The target is a CENP-V/GFA domain-containing protein from Alphaproteobacteria: MTGRCLCGGVTVRLSMPTDEVGVCHCRLCRRWGGGPWMAVQVPGSEITGETLVVYRSSSFAERGFCGRCGSHVFHRPRQGPELAISTGLLENPDFRIAREIFDDARPPFYRFEADSVKRSGLSMALEWLPKLIGRRLGLR

The starting design is an 82-residue minibinder: DEIIKRTLTQTIKNMITIVETAKEFVKMMKEMYVGVDGKNEWDKKKYDEVKDGVYLVAITQIIISFKKQIKITIKKLKNHLQ

Co-folded model of the target and the binder:
Amino acid sequence: MTGRCLCGGVTVRLSMPTDEVGVCHCRLCRRWGGGPWMAVQVPGSEITGETLVVYRSSSFAERGFCGRCGSHVFHRPRQGPELAISTGLLENPDFRIAREIFDDARPPFYRFEADSVKRSGLSMALEWLPKLIGRRLGLR
Amino acid sequence: DEIIKRTLTQTIKNMITIVETAKEFVKMMKEMYVGVDGKNEWDKKKYDEVKDGVYLVAITQIIISFKKQIKITIKKLKNHLQ
């Protein structure tokens, strides 16, 4: 599966197709793009193009966009395993919103009707933090 | 003796790793809820709840790690005495 930014200066390639879209409602995503971040994550995704600009948006994450047209391309947590690639760069008529994270940070003026798994920030912390701790202890 | 010293050293290393990991995680969550300026009180209440949850998980992990280390040390002491 391949996609491109608005001007074509940045190209993305997913190593495998996916229909599952994740939505992040956190404040950083909403401030960056003017709304919730809708993206896909697959292992081995590649991003190419000389117009790609990488911005360190927080202490723990980077965001990529096209410097020529402004299209937002990816979000990558520094501690996470995969890039989250904007669905806007891809054409898949079978995309469906499968999950929404930081749903407790979603402002009240909007809501998606999709039947999705909704996760709060606390729910995410309860799942991810023990795994991260275990991996760091296991590397000894 | 040496077995007890090793247990204490490893336990302290484990606790430091867990605390540092939790602190990094809390910093990440703060940025996700309140951003870098932290002025929105709506998001601050949600952040405080998540922060408390993260530290509760860290305490739980310290207890689990301590129990595992004690079991290993007891097994080593039994083998040494035999």

The site centers on a largely hydrophobic helical stretch of the target, from Gly121 to Leu137, and extends to Phe60, Phe102, Asp104 and Arg27. The binder covers it with two helices. All the structures and outcomes here are computed, and none has been measured. Each round edits the working design, meaning the best binder so far, and is compared with it.

Is changing the binder's phenylalanine 25 to lysine likely to strengthen binding? No, it is predicted to weaken it. From the first helix, Phe25 rests against the target's Ala125, Trp128 and Leu129. Lysine loses Leu129, and the binder's Asn14, Thr17 and Ile18 also give up some contact. A flexible, charged side chain is probably a poor substitute for a ring on this greasy patch.

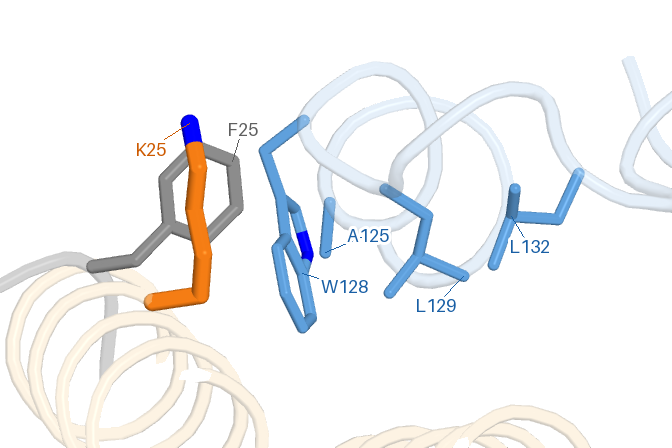
Phenylalanine 25 to lysine, with the old side chain in gray, the new one in orange, and the target's Ala125, Trp128, Leu129 and Leu132 in blue. In every panel, a dashed line is a polar contact in that particular model; the text follows the consensus of the predictions, so the two can differ.

What happens to affinity with methionine 32 to glutamate and aspartate 43 to tryptophan together? Predicted affinity holds steady. Glu32 keeps methionine's contacts with the target's Cys26 and Phe102, preserves the backbone hydrogen bond to Arg27, and adds Leu28. On the second helix, position 43 trades a salt bridge with the target's Arg27 for contact with Ala105. The edits may each be neutral or may offset each other, and neither is kept.

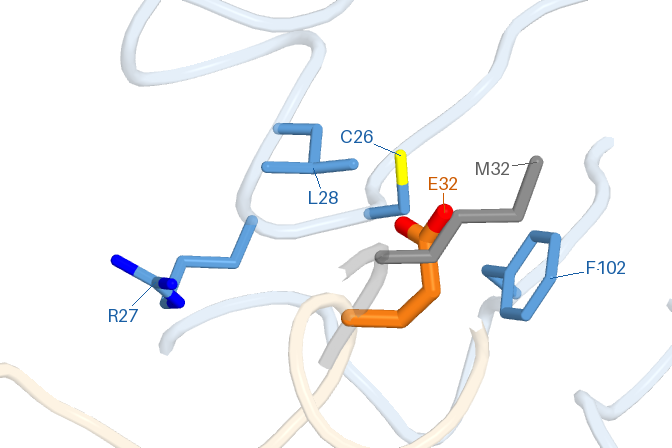
Methionine 32 to glutamate, beside the target's Cys26, Arg27, Leu28 and Phe102.

Does methionine 29 to serine strengthen binding? No, modelled binding stays about the same. Met29, on the first helix, leans on the target's Phe102, while the much shorter serine finds no lasting partner. That contact appears dispensable in this design.

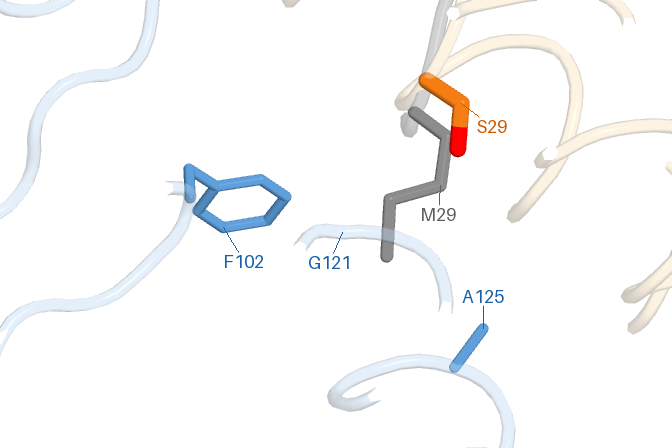
Methionine 29 to serine, with the target's Phe102, Gly121 and Ala125.

Is asparagine 14 to histidine likely to help? No, it is predicted to be neutral. Position 14 lies on the first helix at one end of the interface, where either side chain meets the target's Leu137. The ring reaches nothing new.

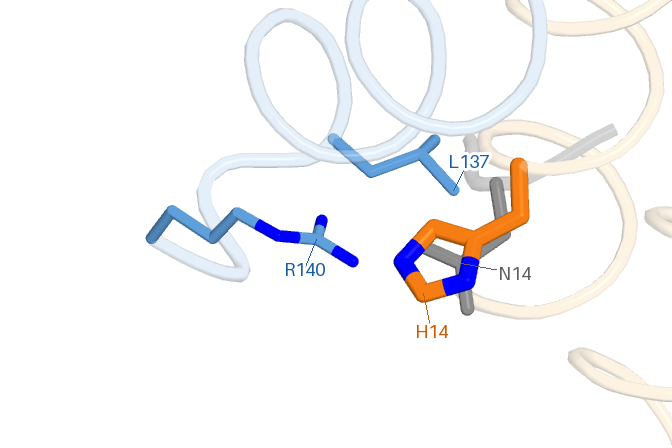
Asparagine 14 to histidine, near the target's Leu137 and Arg140.

What happens when the edit is asparagine 14 to glutamate? Computed affinity is essentially unchanged. Glutamate also lies against the target's Leu137, and its negative charge picks up no salt bridge.

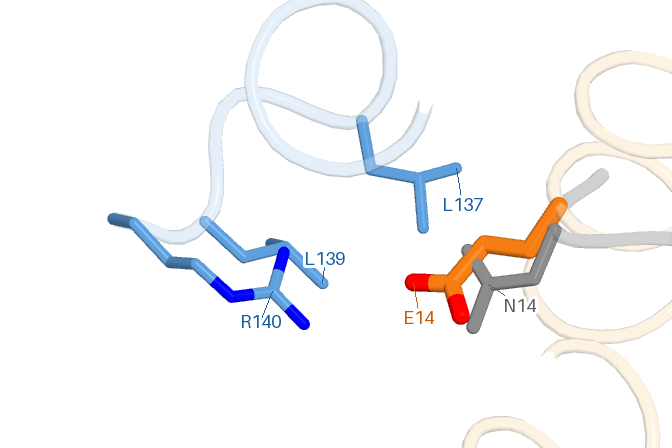
Asparagine 14 to glutamate, with the target's Leu137, Leu139 and Arg140.

Does methionine 28 to glutamine tighten binding? No, the prediction stays about level. Glutamine preserves this first-helix contact with the target's Phe60 and adds a hydrogen bond to Ser58. A polar group must give up bonds to water to make such a bond, which may be why there is no net gain.

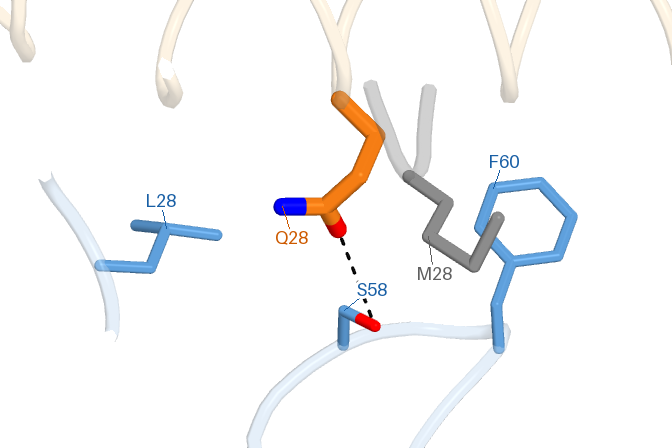
Methionine 28 to glutamine, beside the target's Leu28, Ser58 and Phe60.

Is asparagine 14 to glycine likely to improve binding? No, the expected effect is neutral. Without a side chain, the position only grazes the target's Leu137. Since histidine and glutamate also make little difference, this edge contact probably contributes little.

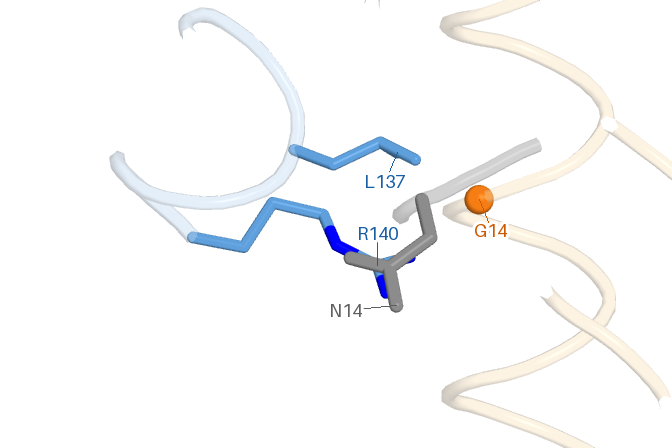
Asparagine 14 to glycine, near the target's Leu137 and Arg140.

How does affinity respond to isoleucine 18 to valine? It is predicted to hold steady. Ile18, on the first helix, spans the target's Ile133 and Leu137. Valine, one carbon smaller, keeps Ile133 and lets go of Leu137 at no evident cost.

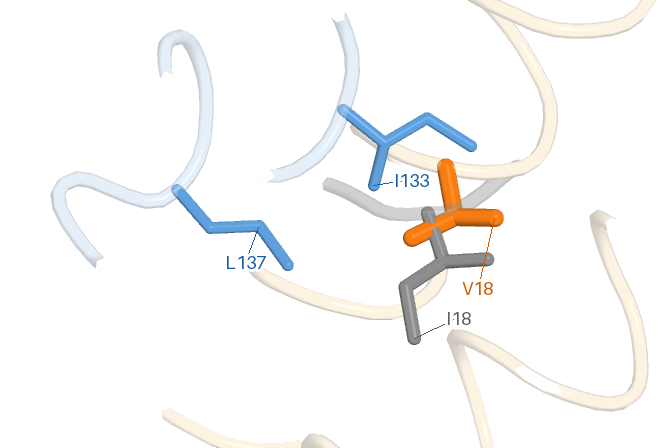
Isoleucine 18 to valine, with the target's Ile133 and Leu137.

Do valine 50 to leucine and glycine 53 to leucine together strengthen binding? No, computed binding stays about the same. On the second helix, Leu50 keeps the target's Leu122 but loses Gly121. Leu53 settles against the target's Leu122 and Leu126, where glycine only brushed Leu122. The added hydrophobic contact brings the pair no clear advantage, so neither edit is kept.

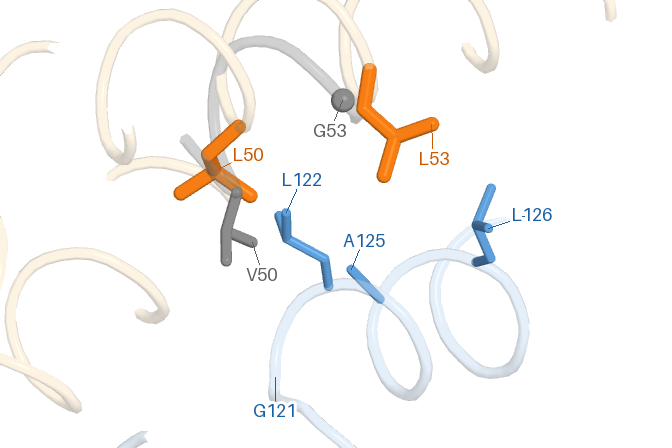
Valine 50 to leucine and glycine 53 to leucine, with the target's Gly121, Leu122, Ala125 and Leu126.

Is methionine 29 to arginine likely to strengthen binding? No, it comes out neutral in the prediction. Arginine still reaches the target's Phe102, perhaps because its long side chain can stand in for methionine's. Nearby, the binder's Tyr33 loses some contact with the target's Gly121.

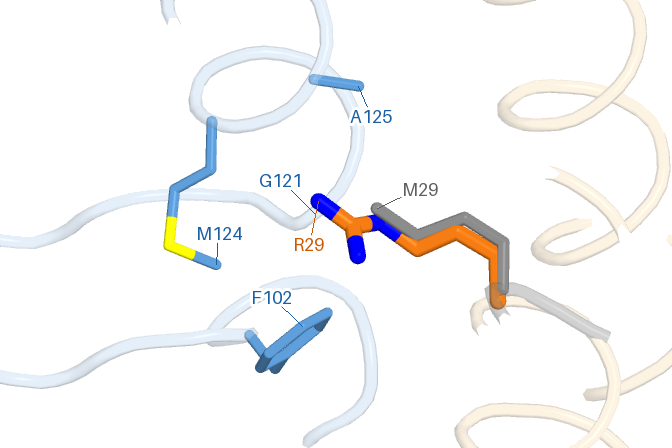
Methionine 29 to arginine, beside the target's Phe102, Gly121, Met124 and Ala125.

What happens to affinity with glutamine 61 to tryptophan? Modelled affinity hardly moves. Gln61, on the second helix, touches the target's Pro130 and Ile133, and tryptophan extends that footprint to Gly134, Leu137 and Leu139. The contacts do not explain why the wider coverage earns nothing.

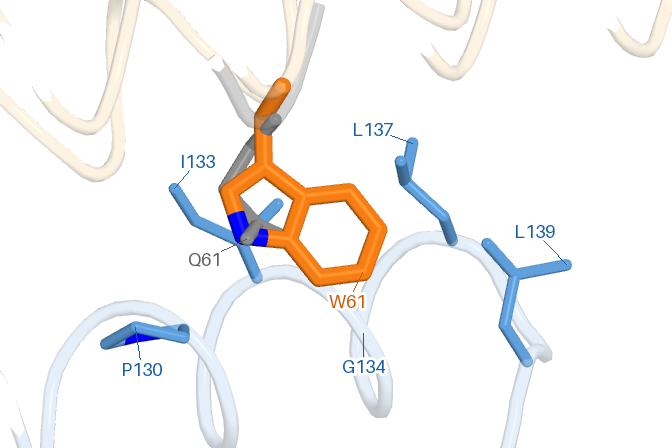
Glutamine 61 to tryptophan, with the target's Pro130, Ile133, Gly134, Leu137 and Leu139.

Does valine 57 to isoleucine strengthen binding? Yes, predicted binding is stronger, and Ile57 enters the working design. Valine, on the second helix, meets the target's Leu129 and Pro130. Isoleucine keeps these and also reaches Ala125 and Leu126. Its extra carbon probably fills space along the nonpolar face of the target helix, close to the patch that the binder's Phe25 occupies.

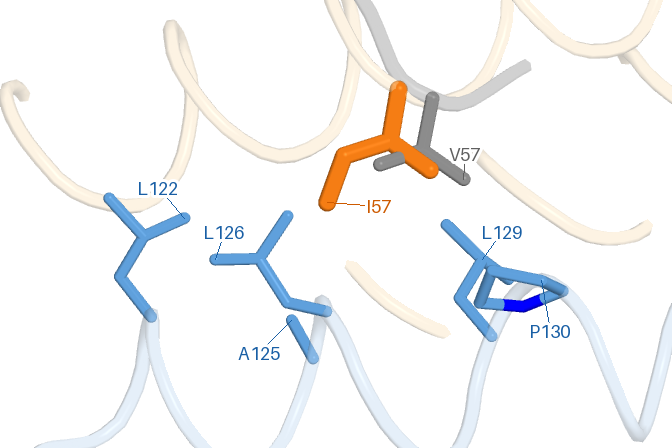
Valine 57 to isoleucine, with the target's Leu122, Ala125, Leu126, Leu129 and Pro130.

With Ile57 in place, is asparagine 14 to histidine likely to help? No, it is again predicted to be neutral. Both side chains touch the target's Leu137. Farther away, the binder's Lys46 picks up contact with the target's Asp104, to no apparent benefit.

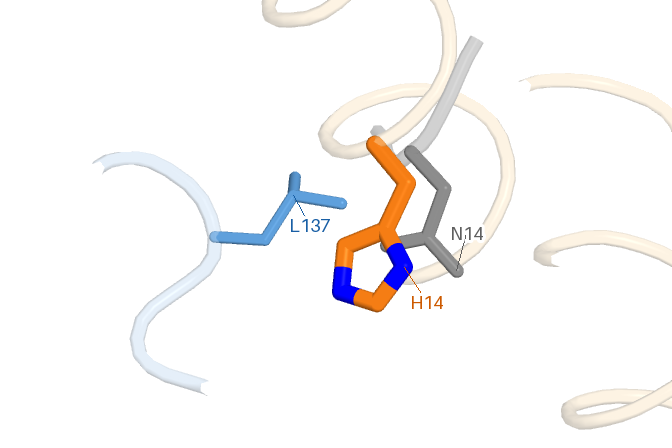
Asparagine 14 to histidine, next to the target's Leu137.

What does isoleucine 18 to valine do to affinity in this working design? Computed affinity holds steady. As before, valine keeps the target's Ile133 and drops Leu137, which supports the idea that this contact with Leu137 is optional.

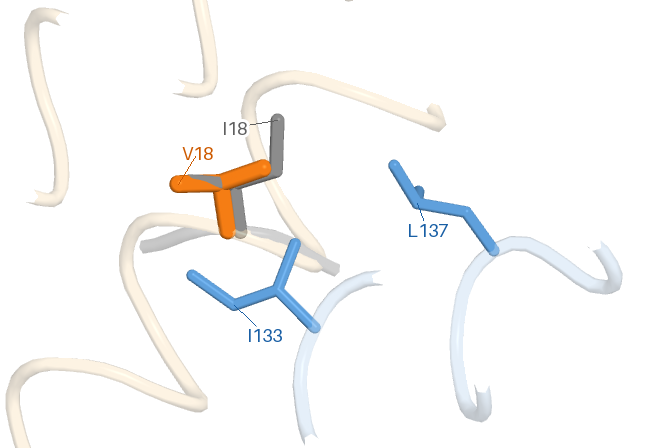
Isoleucine 18 to valine, beside the target's Ile133 and Leu137.

Do methionine 29 to arginine and tyrosine 33 to leucine together strengthen binding? No, predicted binding gets far weaker. Tyr33, at the end of the first helix, nestles among the target's Phe102, Asp104, Ala105 and Gly121, hydrogen bonding to Asp104 and the Gly121 backbone. Leucine loses all of this and makes only a backbone hydrogen bond to the target's Arg27. Arg29 keeps the target's Phe102 and gains contact with Gly121, including a hydrogen bond to its backbone.

Because Arg29 alone was neutral earlier, losing the tyrosine is the likelier cause, although Leu33 is never tested by itself. Leucine offers neither the flat ring nor the hydroxyl that suit this partly polar pocket. Both edits are dropped.

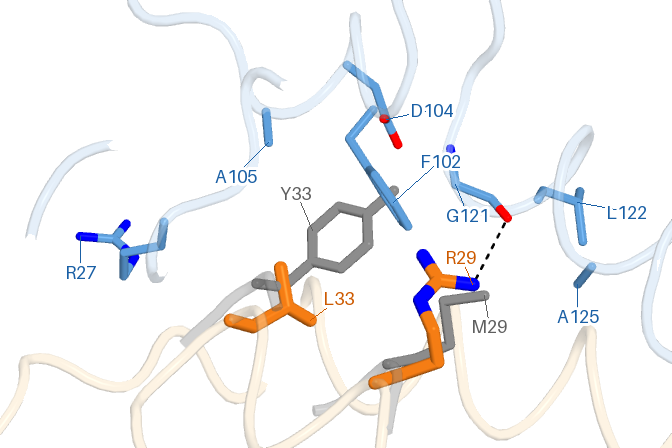
Tyrosine 33 to leucine and methionine 29 to arginine, with target residues including Arg27, Phe102, Asp104, Ala105 and Gly121.

Is threonine 21 to methionine likely to improve binding? No, the modelled effect is neutral. Methionine keeps this first-helix position against the target's Leu132, Ile133 and Arg136 but loses the hydrogen bond to Arg136. The binder's Glu24 also loses its salt bridge to that arginine, and Phe25 parts from the target's Trp128, while the binder's Lys46 gains the target's Asp104. The polar links to Arg136 seem replaceable, though Thr21 stays.

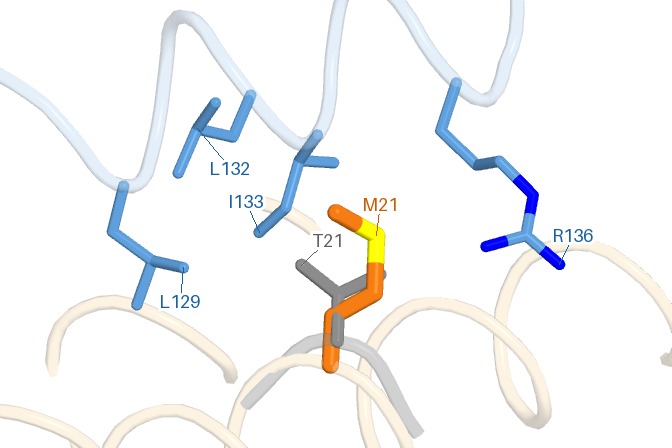
Threonine 21 to methionine, with the target's Leu129, Leu132, Ile133 and Arg136.

What happens to affinity when valine 54 to leucine is introduced? Predicted affinity rises sharply, and Leu54 joins the working design. Its own contacts do not explain the gain: from the second helix, valine only skims the target's Leu122, Ala125 and Leu129, and leucine only skims Leu122 and Ala125.

More changes nearby. The binder's Phe25 gains the target's Leu132, and its Met29 gains the target's Gly121 and Ala125. Meanwhile its Ile57 loses the target's Leu129 and Pro130, and its Glu31 loses a hydrogen bond to the target's Ser59. The larger side chain may adjust how the binder's helices sit together against the site.

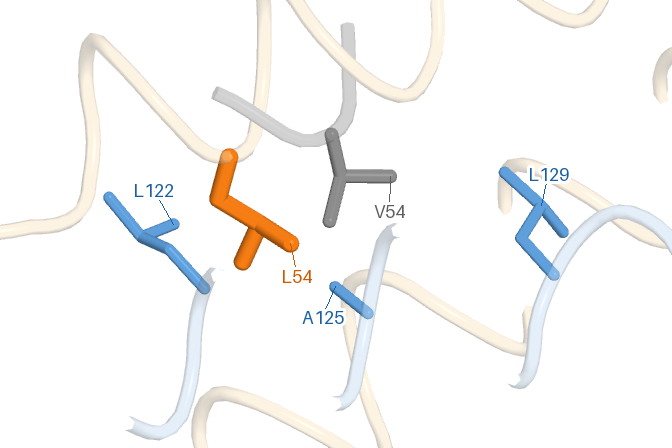
Valine 54 to leucine, near the target's Leu122, Ala125 and Leu129.

Does phenylalanine 25 to leucine strengthen binding? No, computed binding becomes much weaker, so Phe25 stays. Leucine holds the target's Trp128 and Leu129 but loses Ala125 and Leu132. The binder's Met29 and Met32 also lose the target's Trp128, and its Trp42 loses the target's Arg106. New contacts from the binder's Ala22 and Leu54 do not make up the difference. Together with the lysine result, this suggests that the position needs the breadth of an aromatic ring as well as hydrophobicity.

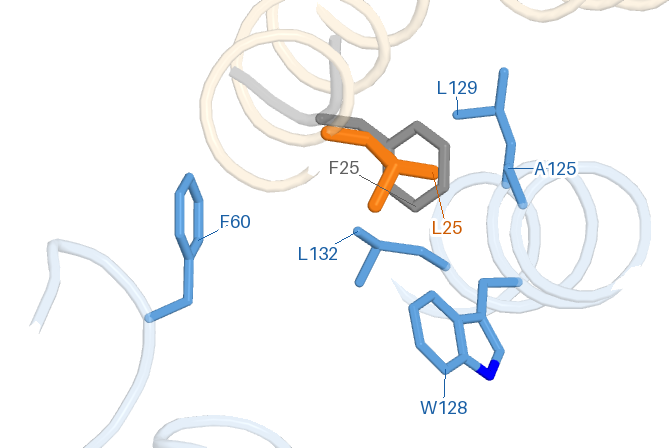
Phenylalanine 25 to leucine, with the target's Phe60, Ala125, Trp128, Leu129 and Leu132.

Are glutamate 31 to lysine and tryptophan 42 to tyrosine likely to strengthen binding? Yes, the pair is predicted to bind more tightly, and both edits are kept. On the first helix, Glu31 only brushes the target's Arg27, Leu28 and Ser58, whereas lysine rests against Leu28. On the second, Trp42 covers the target's Ala105, Arg106, Pro107 and Pro108, while tyrosine keeps only Pro108.

Elsewhere, the binder's Thr21 and Phe25 gain the target's Phe60 and its Met28 gains the target's Ser58, though its Met29 loses the target's Trp128. The first helix may sit better around Phe60, but neither edit can be credited alone.

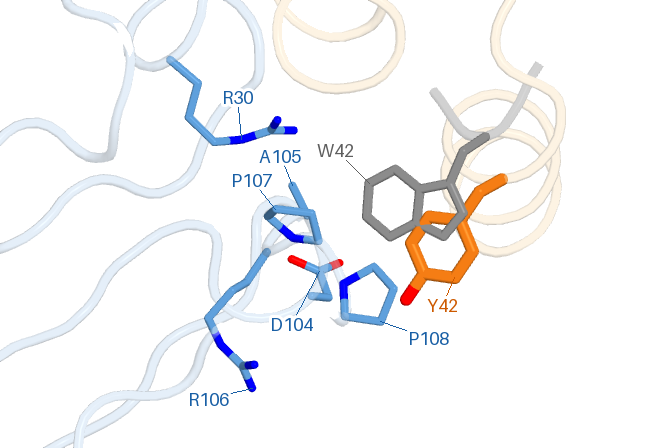
Tryptophan 42 to tyrosine, with the target's Arg30 and the stretch from Asp104 to Pro108.

The best design overall carries valine 57 to isoleucine, valine 54 to leucine, glutamate 31 to lysine and tryptophan 42 to tyrosine. It is predicted to bind far better than the start, with a confidently modelled interface. Its sequence is: DEIIKRTLTQTIKNMITIVETAKEFVKMMKKMYVGVDGKNEYDKKKYDEVKDGLYLIAITQIIISFKKQIKITIKKLKNHLQ

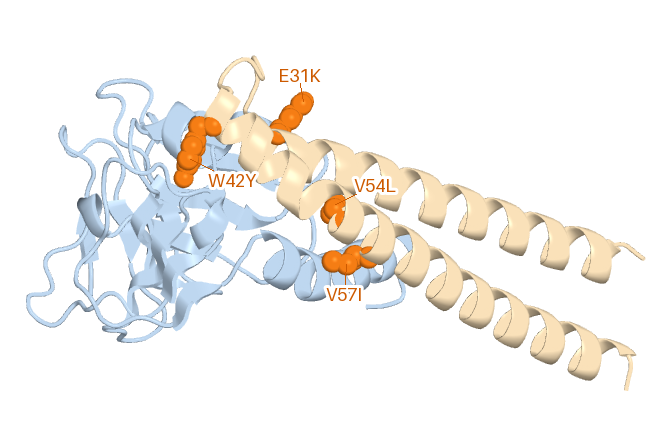
The whole final complex, with the target in pale blue, the binder in pale orange, and side chains that differ from the start as orange spheres.

For this target, the predictions favor a binder built around two aromatic residues. Phenylalanine at position 25 spreads across the target's Phe60, Ala125, Trp128, Leu129 and Leu132. Tyrosine at position 33 combines contact with the target's Phe102 and hydrogen bonds to Asp104 and Gly121. On the second helix, they favor modestly larger aliphatic side chains: isoleucine at 57 against the target helix, and leucine at 54, which probably acts indirectly. Lys31 and Tyr42 are favored as a pair.

Binder positions 14, 18, 21, 28, 29 and 61 tolerate the substitutions tried singly, and extra bulk at 61 or an added hydrogen bond at 28 brings no predicted gain. What the predictions advise against is giving up either aromatic anchor, whether for a charged or smaller aliphatic side chain at 25 or, judging from the paired edit, for one without tyrosine's ring and hydroxyl at 33.